# Shaping a minibinder against a PBP domain-containing protein

Target sequence: MAEELLIIANPSVGPIAPMTLRQISAIYLLRMISWPDGSHVIPVNRELGSRARERFTTLVLREDNAALVDYWNKMHFQGKSPPVIQESEQAMLAFVRSVPGAVGYVSASTPVDGVEVLDHVP

Starting binder sequence: MEKEVFEFKNEDSILFVSLFESEDGIRYIEVFFFSLKEKRALVKIKVKKEEFEKSKEFIKKRLMSASYGGEKVTEEQFEKLVEEIEKLLKQ

Predicted structure:
Amino acid sequence: MAEELLIIANPSVGPIAPMTLRQISAIYLLRMISWPDGSHVIPVNRELGSRARERFTTLVLREDNAALVDYWNKMHFQGKSPPVIQESEQAMLAFVRSVPGAVGYVSASTPVDGVEVLDHVP
Amino acid sequence: MEKEVFEFKNEDSILFVSLFESEDGIRYIEVFFFSLKEKRALVKIKVKKEEFEKSKEFIKKRLMSASYGGEKVTEEQFEKLVEEIEKLLKQ
């Protein structure tokens, strides 16, 4: 039974309309670097090889691994760093709860008190 | 095995500690020091749960040498961190 992913954000993002998965993808590809209020977006990824990361990459970014390697190599030459990595759902939640502007994802079975849910991925 | 994350936060930085089990079944302690000012990780160290005791001095050295525009991790803060890790290890 496939678990739904929740896209979560620090409450500092404030009340905004639900974001599309295209907008979430733009955040993670560093094409959108500010929230509507001007605050800095801090995207957080799970570790490579984790099931959550694989599902997010496939369903939200909609890219294959080779395309992403090429993309991040290009960004590296521009002096840009990929998203911060968290290696558990609890660490992801703690970071997003605590860091203004943070956005991340967890499985829907995870309690998400203290964060905003921006969207979900069936 | 319930609460697995502890944090120290001030206006310049957050120090996170987590105990977690990865998909390989191995349990880890991760220490993560993040600059709120620079929006980036200053220290990220992951050690196996059973290797924590022998890794303490390495972790201390890394945390106390990291500093960006804010407070350094002090000896007192490190001692408090160790206390919290030891509590996590007892569950």

The target comes from a PBP domain-containing protein of Parvibaculum sedimenti, and the binder is a 91-residue miniprotein. All structures and binding effects described here come from computational prediction, not from experiments.

The site spans a target helix carrying Gln90, Ala94, Phe95 and Ser98, along with nearby Val99, His40, Ile42 and the stretch from Val84 to Ser88. The binder meets it mainly with a four-stranded sheet. Each step edits the working design, meaning the best binder so far, and is compared with it.

## The edge near target Gln90 and the central strands

Step 1. What happens on changing binder lysine 3 to glutamate and glycine 69 to aspartate?

Result: The pair is predicted to strengthen binding and becomes the working design. In the binder's opening loop, Lys3 only grazes target Gln90, whereas Glu3 rests against it and hydrogen-bonds to its backbone. A carboxylate can accept a bond from a backbone NH, which lysine cannot. Loop position 69 makes no lasting contact, but an indirect contribution remains possible.

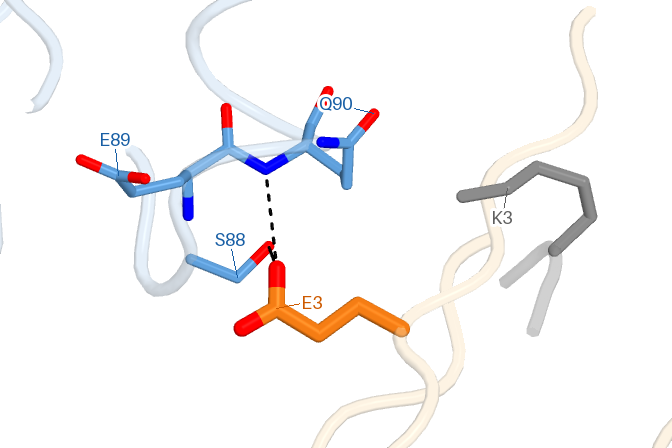
Lysine 3 to glutamate near target Ser88, Glu89 and Gln90, with the old side chain gray, the new one orange and target residues blue. Here and below, any dashes link polar atoms that lie close in one sampled model; the text goes by what most predictions agree on, which may be fewer bonds.

Step 2. How does the binder take phenylalanine 32 to tyrosine with lysine 39 to glycine?

Result: Predicted binding weakens greatly. On the third strand, Tyr32 keeps target Val84 and Phe95 but loses Gln86. On the fourth, Gly39 has no side chain to replace the lysine's contact with target His40 and Ile42. Glycine also tends to destabilize strands, so either edit could be responsible.

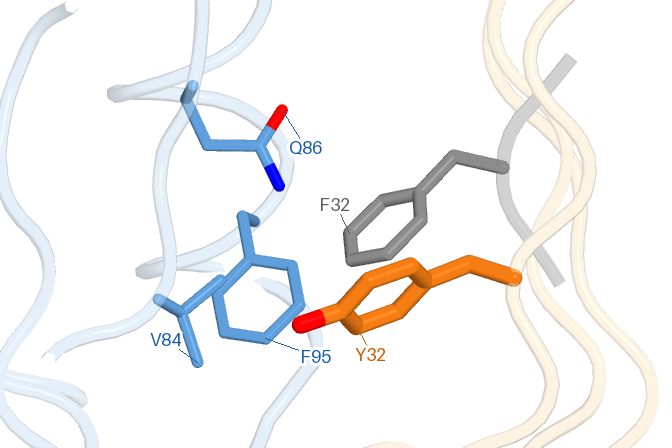
Phenylalanine 32 to tyrosine beside target Val84, Gln86 and Phe95.

Step 3. What about glutamate 3 to glutamine, phenylalanine 20 to threonine and phenylalanine 32 to serine?

Result: The combination is computed to be highly unfavorable, and the binder cannot be placed reliably. In the working design, binder Phe20 on the second strand covers target Glu87 and Ser88, while Phe32 reaches Phe95. Replacing both rings with small polar groups probably removes too much contact surface, masking any effect of Gln3.

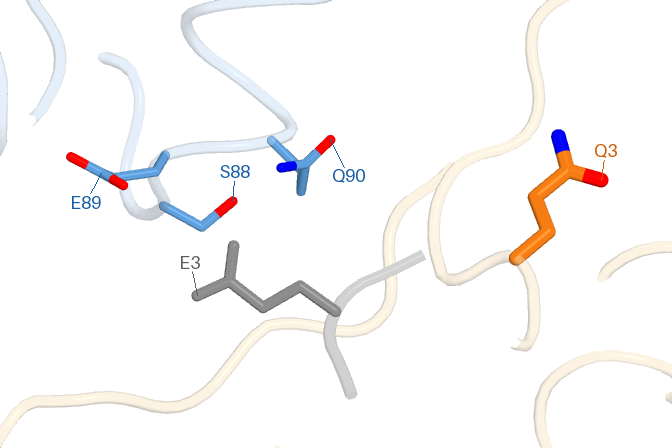
Glutamate 3 to glutamine, overlaid on the earlier pose near target Ser88, Glu89 and Gln90.

Step 4. What follows from phenylalanine 16 to tyrosine and lysine 39 to arginine?

Result: These edits are predicted to weaken binding sharply, leaving the binding mode uncertain. Binder Phe16, on the second strand, lies against target Ala94, Phe95 and Ser98, where an added hydroxyl might lack room or a partner. Arginine's broader tip may instead fit poorly beside target His40 and Ile42.

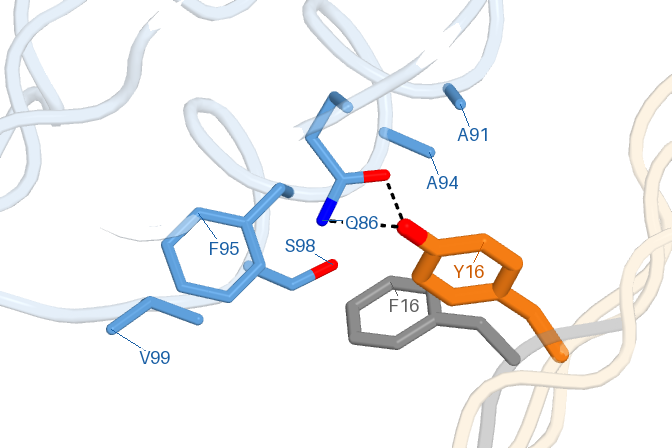
Phenylalanine 16 to tyrosine among target Ala91, Ala94, Phe95, Ser98 and Val99.

Step 5. Where do glutamate 3 to arginine and glutamate 30 to aspartate lead?

Result: Predicted binding is essentially unchanged, and the working design stays. Binder Arg3 gives up the bond to target Gln90. Asp30, on the third strand, now touches target Glu87 but still places one negative charge beside another. Either the Glu3 bond is dispensable or other shifts offset its loss.

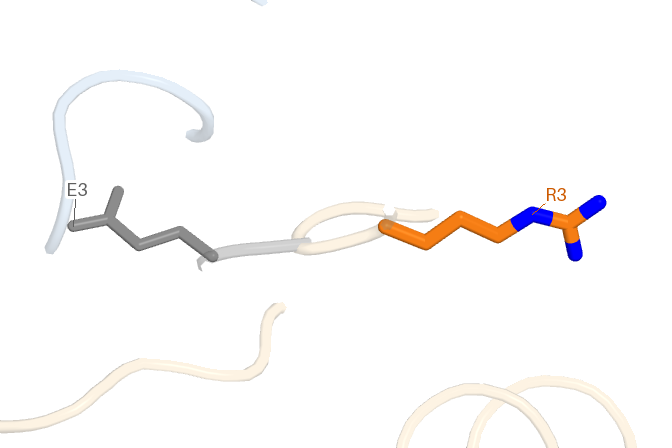
Glutamate 3 to arginine, with no target residue near enough to draw.

## Around target Glu87 and Phe95

Step 6. What comes of isoleucine 14 to threonine, lysine 44 to tyrosine and lysine 46 to phenylalanine?

Result: The set is computed to be very unfavorable, with no trustworthy arrangement of the complex. Both binder lysines, on the fourth strand, form salt bridges with target Glu87 in the working design, and neutral rings cannot replace that charge pairing. Threonine also offers less nonpolar surface where Ile14 meets target Ser98.

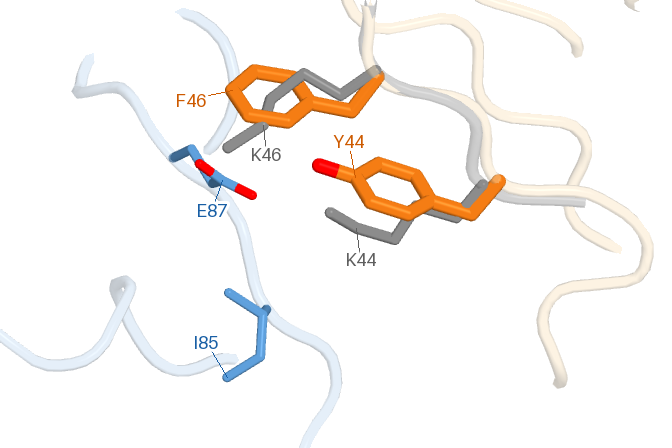
Lysine 44 to tyrosine and lysine 46 to phenylalanine, overlaid on the earlier pose by target Ile85 and Glu87.

Step 7. How do phenylalanine 20 to tyrosine, phenylalanine 34 to aspartate and lysine 44 to asparagine fare?

Result: Binding is predicted to weaken severely, and the binder's position is unresolved. Asp34 would bring a charge to the third-strand spot facing hydrophobic target Phe95 and Val99, a likely penalty. Asn44 cannot form a salt bridge with target Glu87. Tyr20 cannot be judged in this company.

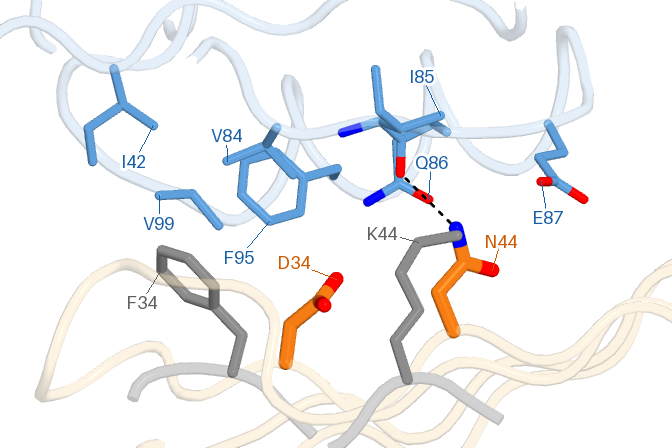
Phenylalanine 34 to aspartate and lysine 44 to asparagine near target Ile85, Glu87, Phe95 and Val99.

Step 8. What is the effect of glutamate 7 to lysine with phenylalanine 20 to tryptophan?

Result: The computed effect is strongly unfavorable. Binder Trp20 extends its reach to target Gln90 and Ala91, but first-strand Lys7 loses the glutamate's hydrogen bond to target Ser98. Binder Lys9 and Ile14 also let go of that serine. A bigger footprint at one position need not improve the whole interface.

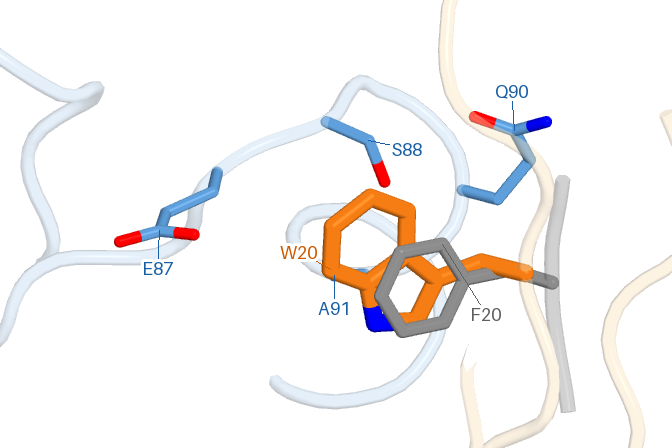
Phenylalanine 20 to tryptophan beside target Glu87, Ser88, Gln90 and Ala91.

Step 9. What about glutamate 30 to glutamine and phenylalanine 34 to tyrosine?

Result: This pair is computed to be favorable and is carried forward. Binder Gln30 only brushes target Gln86 and Glu87, but it removes a negative charge near Glu87, plausibly easing repulsion. Tyr34 preserves the ring's contacts with target Phe95 and Val99. Their separate contributions are unknown.

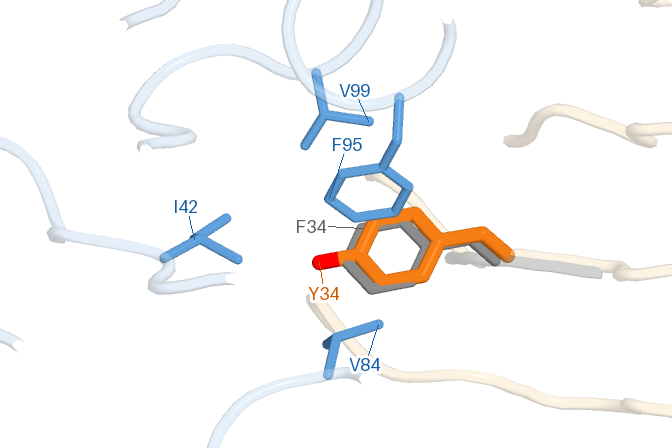
Phenylalanine 34 to tyrosine near target Ile42, Val84, Phe95 and Val99.

Step 10. How does the design respond to glutamate 3 to asparagine and phenylalanine 20 to asparagine?

Result: A large weakening of binding is predicted. Binder Asn3 loses the bond to target Gln90. Asn20 gains a hydrogen bond to target Ser88 but no longer covers Glu87 and Ser88 as the ring does, which appears to be a poor trade. Binder Lys44 also loses a hydrogen bond to the backbone of target Ile85.

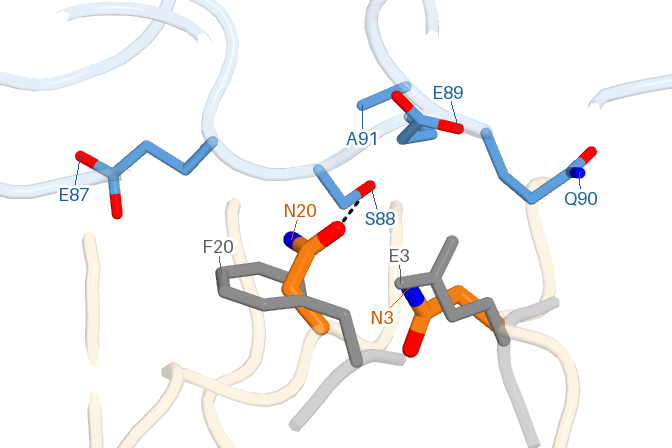
Glutamate 3 and phenylalanine 20, each to asparagine, along target Glu87 to Ala91.

## The target's helix face and the rim

Step 11. What happens with glutamate 3 to glutamine, valine 5 to aspartate and phenylalanine 16 to valine?

Result: Together they are computed to be deeply unfavorable. First-strand Asp5 gains a salt bridge with target Arg97, but both it and Gln3 leave target Gln90. Binder Val16 retains target Ala94 while losing Phe95 and Ser98. The new charge pair seemingly cannot compensate.

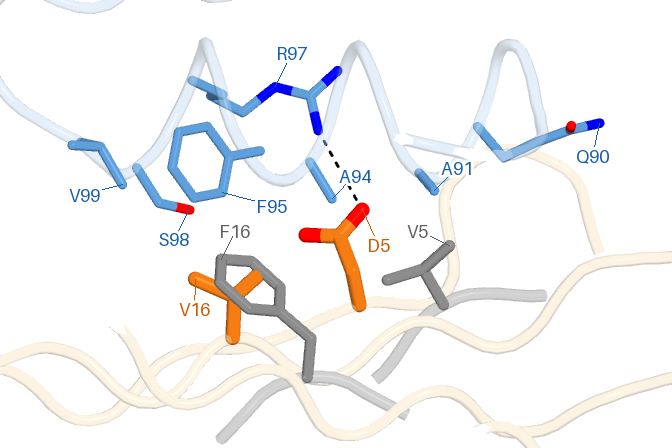
Phenylalanine 16 to valine and valine 5 to aspartate near target Gln90, Ala94, Phe95, Arg97 and Ser98.

Step 12. And glutamate 3 to valine with tyrosine 34 to phenylalanine?

Result: The edits are predicted to weaken binding greatly. Binder Val3 loses target Gln90, and Phe34 keeps target Phe95 but trades Val99 for Val84. Binder Ile14 and Phe16 slip away from target Ser98. Phe34 is present in earlier working designs and step 5 tolerates losing Glu3, so these contacts do not fully explain the size of the drop.

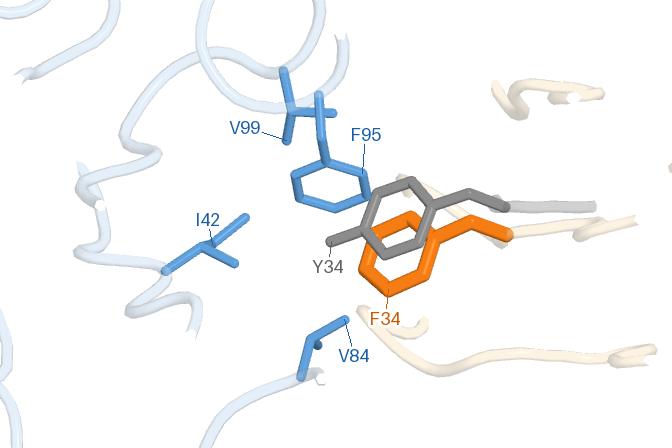
Tyrosine 34 to phenylalanine near target Ile42, Val84, Phe95 and Val99.

Step 13. What do glutamine 30 to leucine and lysine 39 to leucine do?

Result: They are computed to be highly unfavorable, and no dependable complex emerges. Binder Leu30 would put a nonpolar group near polar target Gln86 and Glu87. Leu39 lacks the lysine's long, flexible reach across target His40 and Ile42. Either mismatch could contribute.

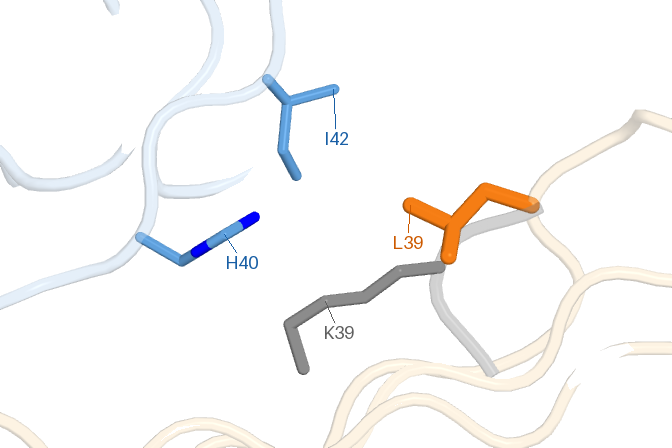
Lysine 39 to leucine beside target His40 and Ile42.

Step 14. What follows from glutamate 7 to lysine and glutamate 23 to arginine?

Result: Predicted binding weakens by a wide margin. This time binder Lys7 does hydrogen-bond to target Ser98, so a lost bond there cannot explain both lysine variants. In a binder loop, Arg23 touches target Gly49 but gives up the glutamate's contact with Ser50 and its bond to the Arg51 backbone, a possible cause.

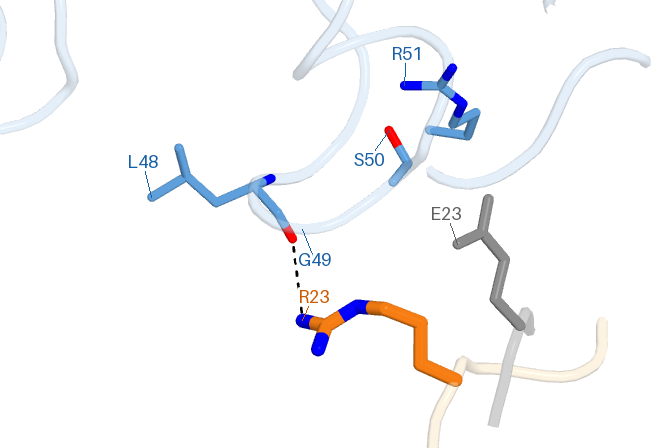
Glutamate 23 to arginine beside target Leu48, Gly49, Ser50 and Arg51.

Step 15. How do aspartate 12 to asparagine, phenylalanine 32 to leucine and leucine 88 to glutamate fare?

Result: The trio is predicted to strengthen binding and becomes the working design. Binder Leu32 keeps target Phe95 while releasing Val84, and binder Phe16 now reaches target Val99, perhaps because the sheet settles differently. Binder positions 12, in a loop, and 88, in a helix, stay clear of the target. Binder Lys44 loses its salt bridge and Lys9 its hydrogen bond, so the contacts explain the gain only partly.

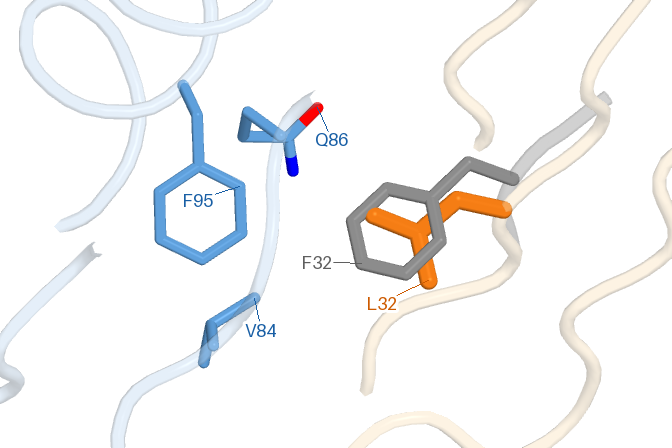
Phenylalanine 32 to leucine beside target Val84, Gln86 and Phe95.

Step 16. What about glutamate 3 to serine and phenylalanine 20 to methionine?

Result: The pair is computed to be unfavorable. Binder Ser3 hydrogen-bonds to target Ser88 instead of Gln90. Met20 still lies against target Glu87 and Ser88, though a flexible chain may cover them less effectively than a flat ring.

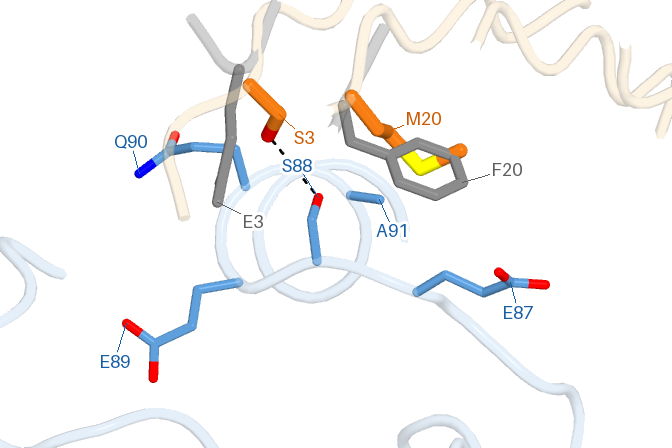
Glutamate 3 to serine and phenylalanine 20 to methionine along target Glu87 to Ala91.

## The whole interface

The best design comes from step 15 and carries Glu3, Asn12, Gln30, Leu32, Tyr34, Asp69 and Glu88. It is predicted to bind far more strongly than the starting binder, with a confidently modelled interface.

Final binder sequence: MEEEVFEFKNENSILFVSLFESEDGIRYIQVLFYSLKEKRALVKIKVKKEEFEKSKEFIKKRLMSASYDGEKVTEEQFEKLVEEIEKELKQ

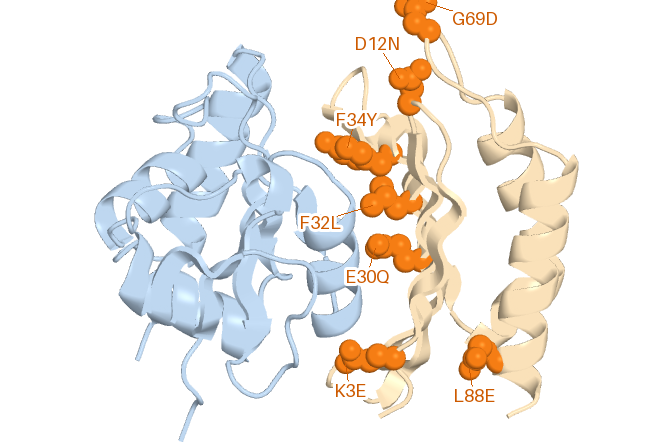
The final complex, with the target pale blue, the binder pale orange and side chains that differ from the start as orange spheres.

## What this target wants

Since every step combines edits, preferences at single positions are inferences. The predictions favor a largely hydrophobic center against target Phe95, Ser98 and Val99, built from binder Ile14, Phe16, Leu32, Tyr34 and Leu36. Binder Val5 extends this patch along the target helix, and Phe20 covers target Glu87 and Ser88.

Around that center, they favor binder Glu3 at the target Gln90 backbone, Glu7 at target Ser98 and Lys39 across target His40 and Ile42. Near target Glu87, the preferred arrangement is a neutral, polar Gln30, with Lys46 forming a salt bridge and Lys44 bonding to the target Ile85 backbone.

The predictions argue against small polar or charged replacements for the central hydrophobic residues, and against removing both lysines near target Glu87. Every variant replacing binder Phe16, Phe20 or Lys39 is also computed to be unfavorable, even when it adds a hydrogen bond, a salt bridge or a larger ring.